# Tuning a minibinder against a TF-B3 domain-containing protein

The target is a TF-B3 domain-containing protein from Crotalaria pallida.

Target sequence: MLGHNCSIDQIVQMANETVFNLPVVDTLEIVNIANKQEYQVPAAFIQNYHNQLGVYWTIHCLDGSVFKFYYLESRGRSNWGRIMFGWKDFQASLRIADGQTVTFKYLGMSRFRVDLPAPVMEEEEEKN

Starting minibinder: PSAEENRRALRFLNRLADRLLRRAMREIEAAGDDFTEAEAQKVLDRITSRLEREAARRGIPYDVLQAAARRLARKVVKLYIRAERERAAR

All structures and binding effects described here were computed, and however believable, remain unmeasured predictions.

## Trial 1: Arg70His

Arg70His, in the binder's helix 3, was predicted to be damaging. Arginine had only grazed the target's Leu53, Gly54, Val55 and Leu72. Histidine lay against target Gly54, Val55, Tyr71 and Glu73, and hydrogen-bonded to Glu73 and the Leu53 backbone.

Helix 2, however, traded contacts: among other changes, binder Glu37 left target Gln37 and Lys88, and binder Leu44 left target Phe85. The local gains may have come at the cost of fit elsewhere. The starting design remained the template.

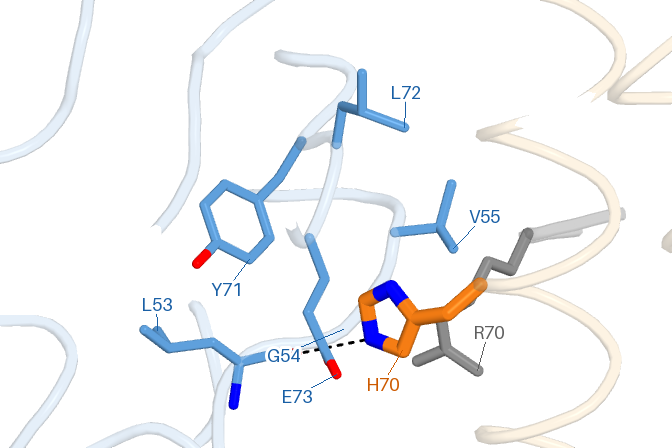
Arg70His near target Leu53, Gly54, Val55 and Glu73, with the old side chain gray, the new one orange and target residues blue. Each close-up shows one of several predicted models, with close polar atoms joined by dashes; only those that persist from model to model count as bonds in the text.

## Trial 2: Leu44Phe

The prediction for Leu44Phe, in helix 2, was severely damaging. Leucine had nestled against the target's Tyr70 and Phe85, two aromatic residues on strands. The variant could not be placed reliably on the target, which suggests that this hydrophobic site lacks room for a rigid ring.

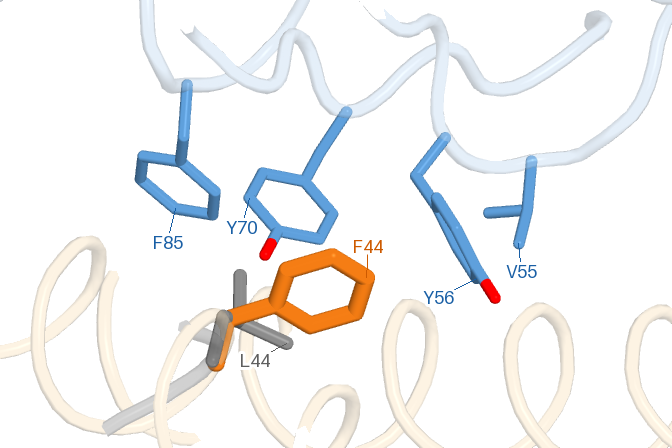
Leu44Phe, overlaid on the template's pose, with target Tyr70 and Phe85.

## Trial 3: Ala69Lys

Ala69Lys, in helix 3, was also predicted to be highly damaging. Alanine had touched target Tyr56, whereas lysine reached Val55. Helix 2 contacts shifted too, and binder Asp45 lost its backbone hydrogen bond to target Tyr70. Holding a charge in these largely nonpolar surroundings probably carried a cost, since lysine's tip needs water or a polar partner.

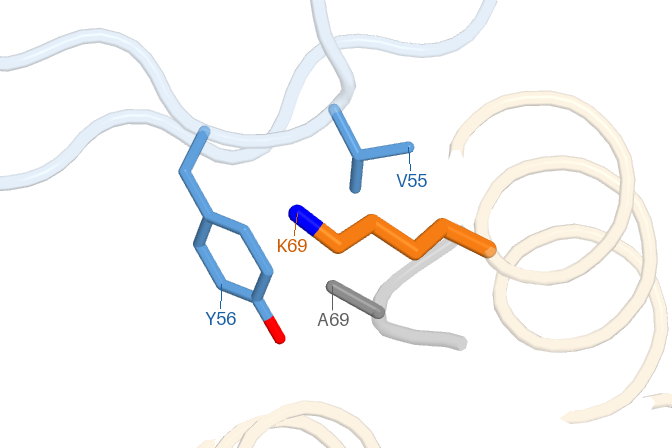
Ala69Lys beside target Val55 and Tyr56.

## Trial 4: Arg70Phe

Arg70Phe was predicted to be damaging. The ring replaced arginine's glancing contacts with closer ones to target Gly54, Val55, Tyr71, Leu72 and Glu73. As with histidine, binder Glu37 lost target Gln37 and Lys88, and here the backbone hydrogen bond from binder Asp45 to target Tyr70 also disappeared. Both rings enlarged the local contact yet fared worse, so flexible arginine may let the rest of the binder sit better.

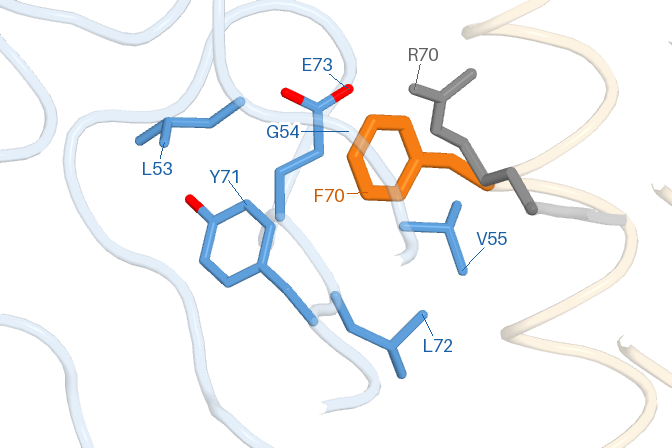
Arg70Phe with target Gly54, Val55, Tyr71, Leu72 and Glu73.

## Trial 5: Thr48Phe

A strongly damaging effect was predicted for Thr48Phe, in helix 2. Threonine had rested against target Tyr56 and hydrogen-bonded to Lys68 and Tyr70. Phenylalanine kept only the Tyr56 contact, and binder Glu52 lost its hydrogen bond to that tyrosine. A bulky ring without a hydroxyl apparently could not replace a small residue within this polar network.

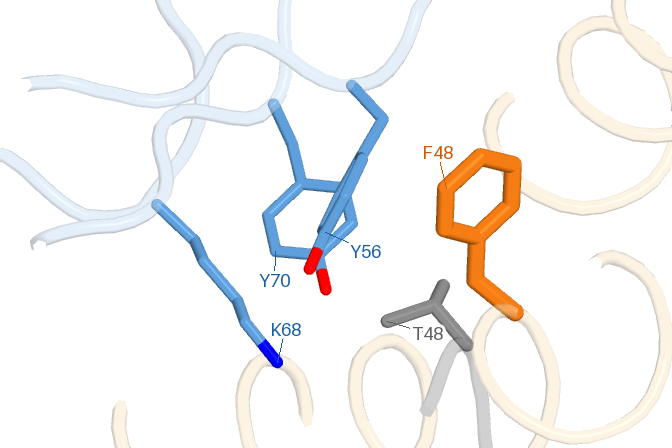
Thr48Phe among target Tyr56, Lys68 and Tyr70.

## Trial 6: Leu65Phe

Leu65Phe, in helix 3, proved damaging in the prediction. Both side chains merely brushed target Tyr56. With the ring in place, binder Thr48 and Glu52 no longer pressed against that tyrosine, and binder Tyr62 lost target Met109. The added bulk may have disturbed its neighbors while gaining nothing itself.

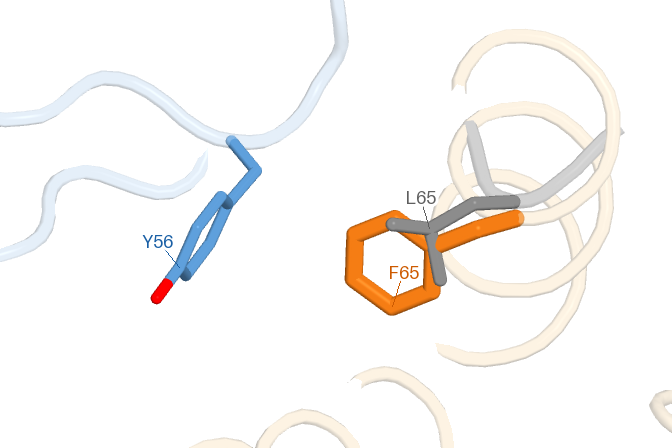
Leu65Phe near target Tyr56.

## Trial 7: Val76Leu

Val76Leu, in helix 3, was predicted to be severely damaging. Valine had made only marginal contact with target Phe85, and the leucine variant yielded no trustworthy binding arrangement. So faint a contact does not explain the result, although the longer side chain might have crowded the binder's own helices.

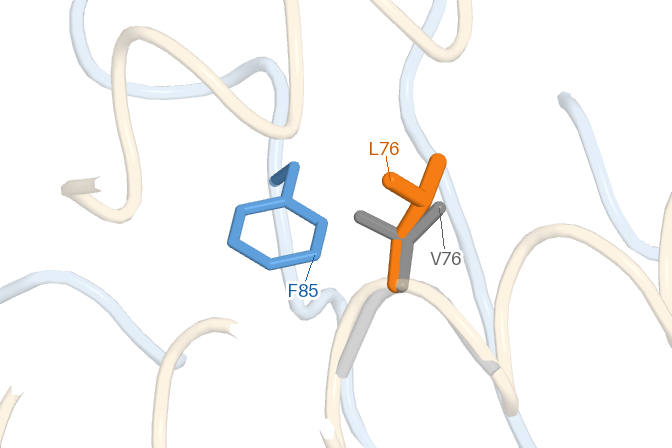
Val76Leu, overlaid on the template's pose, near target Phe85.

## Trial 8: Gln66Arg

For Gln66Arg, in helix 3, the computed effect was highly damaging. Glutamine had hydrogen-bonded to the backbone of Val55 in a target loop. With arginine, the binder's position became uncertain. A backbone partner demands precise distance and direction, which a neutral amide probably met better than the longer, charged side chain.

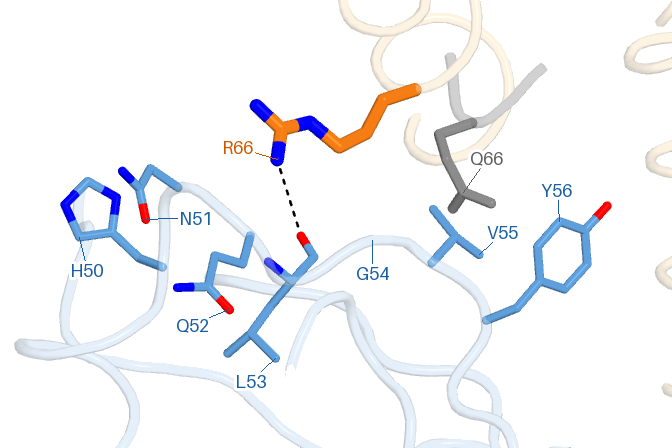
Gln66Arg beside the target segment from His50 to Tyr56.

## Trial 9: Ala40Phe

Ala40Phe, in helix 2, was predicted to be very damaging. Alanine's methyl group had sat directly against target Phe85, and the variant gave no dependable model of the complex. Two aromatic rings can pair favorably, but they need space, and alanine's small size likely allowed the helix its close approach.

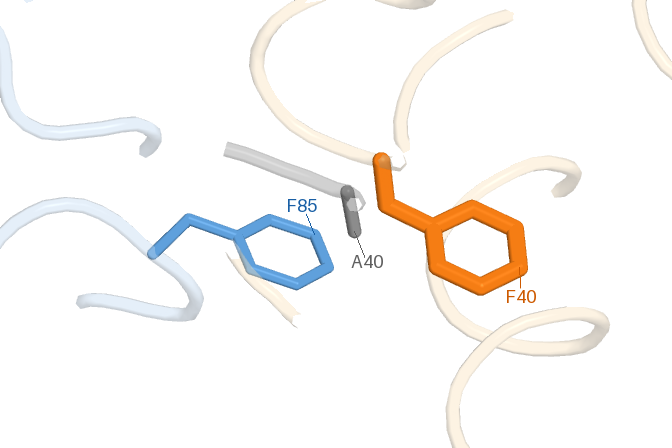
Ala40Phe next to target Phe85.

## Trial 10: Leu65Lys

Leu65Lys came out as severely damaging in the prediction. Leucine had only skimmed target Tyr56, yet the lysine variant could not be positioned with confidence. Since phenylalanine also fared poorly, leucine may serve as a hydrophobic support of the right size, with added charge more disruptive than added bulk.

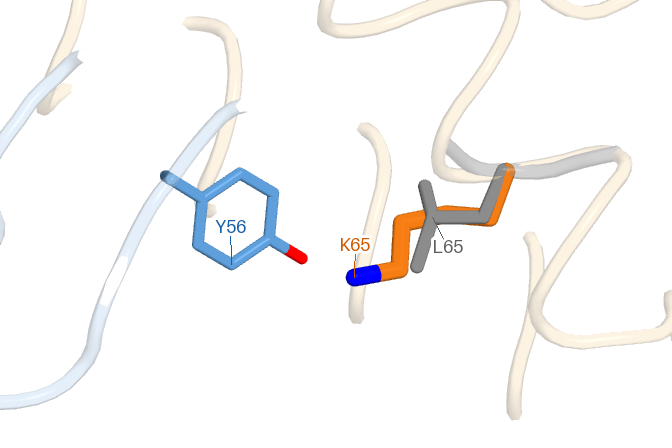
Leu65Lys, overlaid on the template's pose, near target Tyr56.

## Trial 11: Glu52Tyr

Glu52Tyr, in helix 2, was predicted to be strongly damaging. Glutamate had lain against target Tyr56, hydrogen-bonded to it and formed a salt bridge with Lys68. Tyrosine touched Tyr56 and reached target Ile8, but made neither polar interaction, and binder Thr48 lost its Tyr56 contact. The new nonpolar surface seemingly could not compensate for the carboxylate.

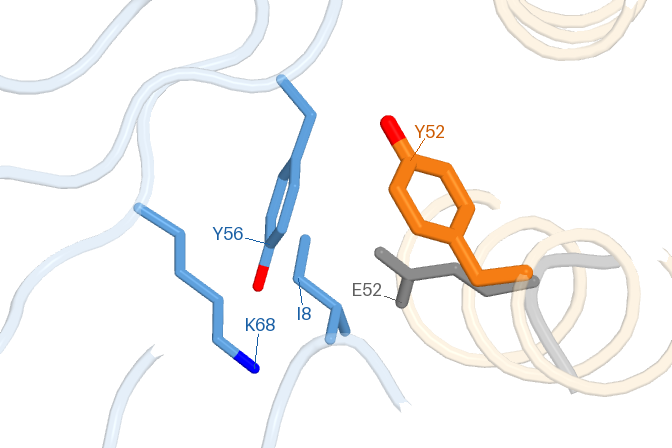
Glu52Tyr with target Ile8, Tyr56 and Lys68.

## Trial 12: Ile81Lys

Ile81Lys, in helix 3, was predicted to be advantageous. Isoleucine had made no lasting contact with the target, while lysine formed a salt bridge with Glu38 in a target loop. Binder Gln41 also gained a hydrogen bond to the backbone of target Lys68.

The benefit plausibly came from giving an idle position a complementary charge without sacrificing an existing contact. This variant became the template.

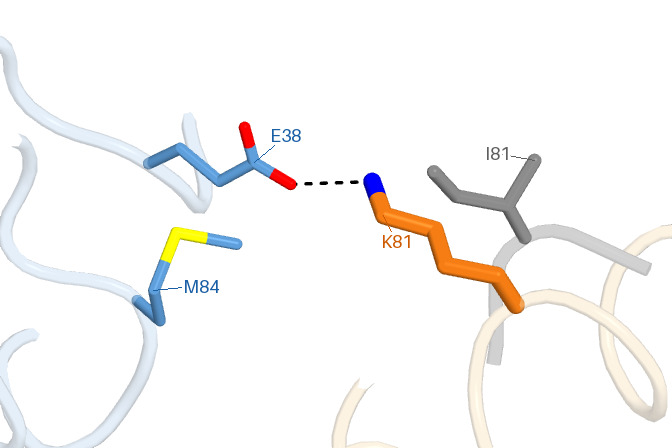
Ile81Lys near target Glu38 and Met84.

## Trial 13: Asp45Phe

On the new template, Asp45Phe in helix 2 was predicted to be highly damaging. Aspartate had leaned on target Tyr70 and made both side-chain and backbone hydrogen bonds to it. Phenylalanine still touched the tyrosine but lost that bonding, and binder Gln41 lost its bond to the target's Lys68 backbone. As at binder positions 48 and 52, polar pairing appeared more valuable than aromatic surface.

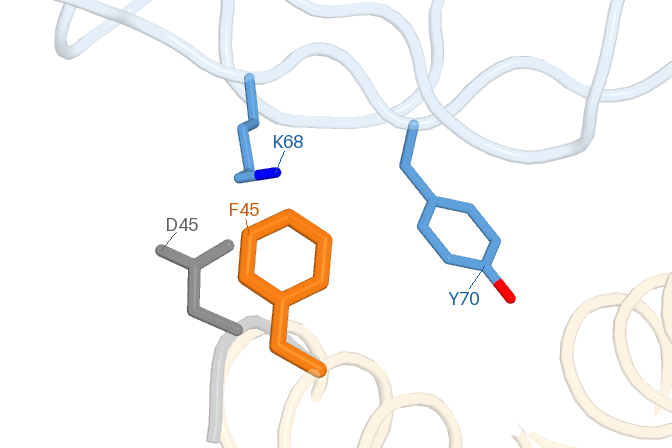
Asp45Phe beside target Lys68 and Tyr70.

## Trial 14: Gln41Phe

Gln41Phe, in helix 2, was predicted to be tolerated, with essentially no net change. Glutamine had touched target Tyr70 and hydrogen-bonded to the backbones of Lys68 and Gly86. Phenylalanine instead spread across all these residues and Phe85. Binder Asp45 gained a salt bridge with target Lys68 but lost its backbone bond to Tyr70. Gains and losses apparently balanced, and the template kept Gln41.

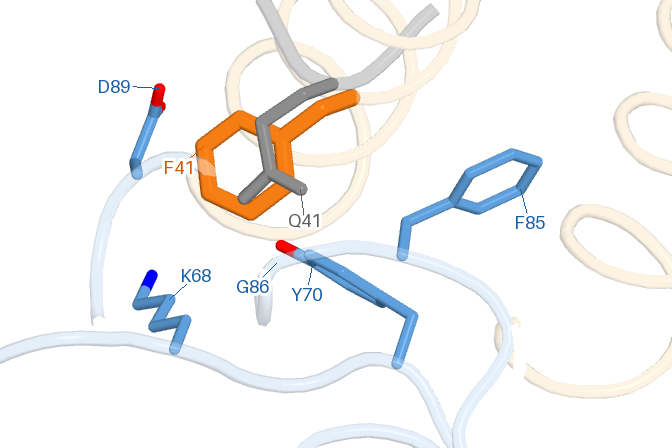
Gln41Phe among target Lys68, Tyr70, Phe85 and Gly86.

## Trial 15: Tyr62Ile

A damaging outcome was predicted for Tyr62Ile, in helix 3. Tyrosine had rested on Met109 in a target loop, whereas isoleucine made no persistent target contact. Binder Gln41 also lost its bond to the target's Lys68 backbone. Hydrophobicity alone seemed insufficient here, probably because the shorter side chain could not reach the methionine.

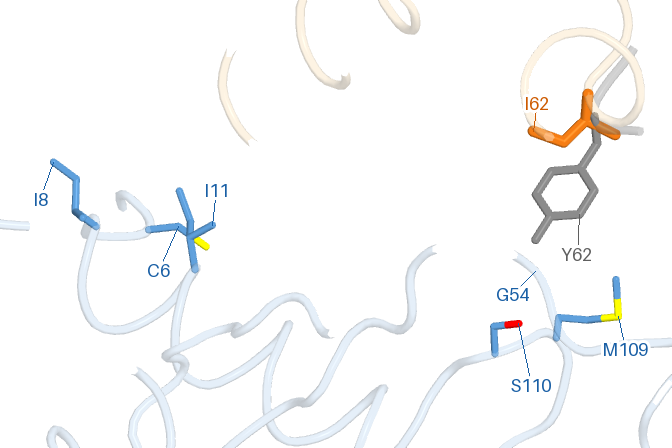
Tyr62Ile with target Met109 and nearby residues including Ile8, Ile11 and Gly54.

## Trial 16: Ala69Met

Ala69Met, in helix 3, was predicted to be advantageous. Methionine exchanged alanine's contact with target Tyr56 for one with Val55, while binder Thr48 lost its Tyr56 contact.

Lysine had also reached Val55, on the earlier template, but fared far worse than alanine. Both side chains are long and flexible, so methionine's uncharged, hydrophobic character is the likely difference. The mutation was carried forward.

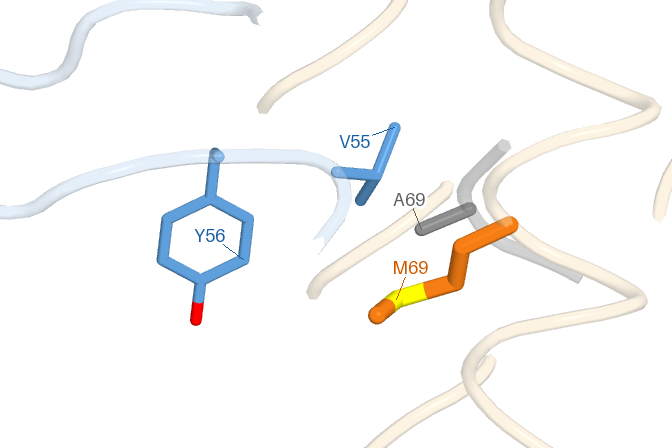
Ala69Met beside target Val55 and Tyr56.

## What this target wants from a binder

The best design was Ala69Met/Ile81Lys. It was predicted to be far better than the start, and its interface was modelled with confidence.

Final sequence: PSAEENRRALRFLNRLADRLLRRAMREIEAAGDDFTEAEAQKVLDRITSRLEREAARRGIPYDVLQAAMRRLARKVVKLYKRAERERAAR

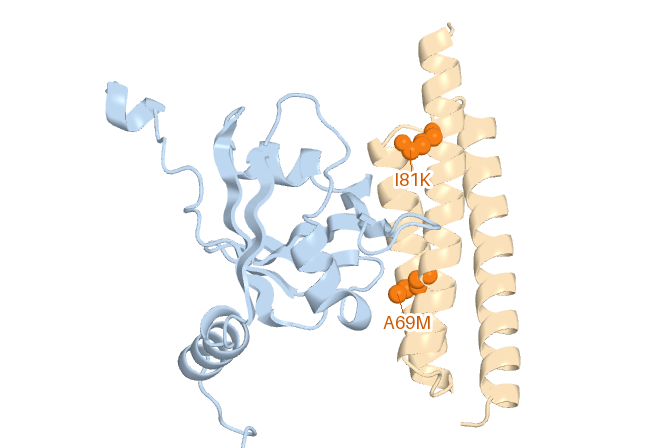
The final complex, with the target pale blue, the binder pale orange and the Met69 and Lys81 side chains as orange spheres.

On helix 2, the predictions favor small Ala40 and aliphatic Leu44 against target Phe85, with Leu44 also meeting Tyr70. They favor polar Asp45, Thr48 and Glu52 to serve the target's Tyr56, Lys68 and Tyr70. Binder position 41 accepted either glutamine or phenylalanine.

On helix 3, they favor Tyr62 to reach target Met109, Gln66 to bond with the Val55 backbone, nonpolar Met69 against Val55, and Lys81 opposite Glu38. Binder Ala73, Arg74 and Val77 covered target Leu72, and Tyr80 met Gln37 and Phe85, though these positions were not varied.

The predictions disfavor aromatic replacements at binder positions 40, 44, 45, 48, 52, 65 and 70, and lysine at 65 or 69. Binder Leu65, Arg70 and Val76 appear worth keeping despite their faint target contacts. The computed gains came from matching an available charge and extending a nonpolar side chain while leaving the polar network largely intact.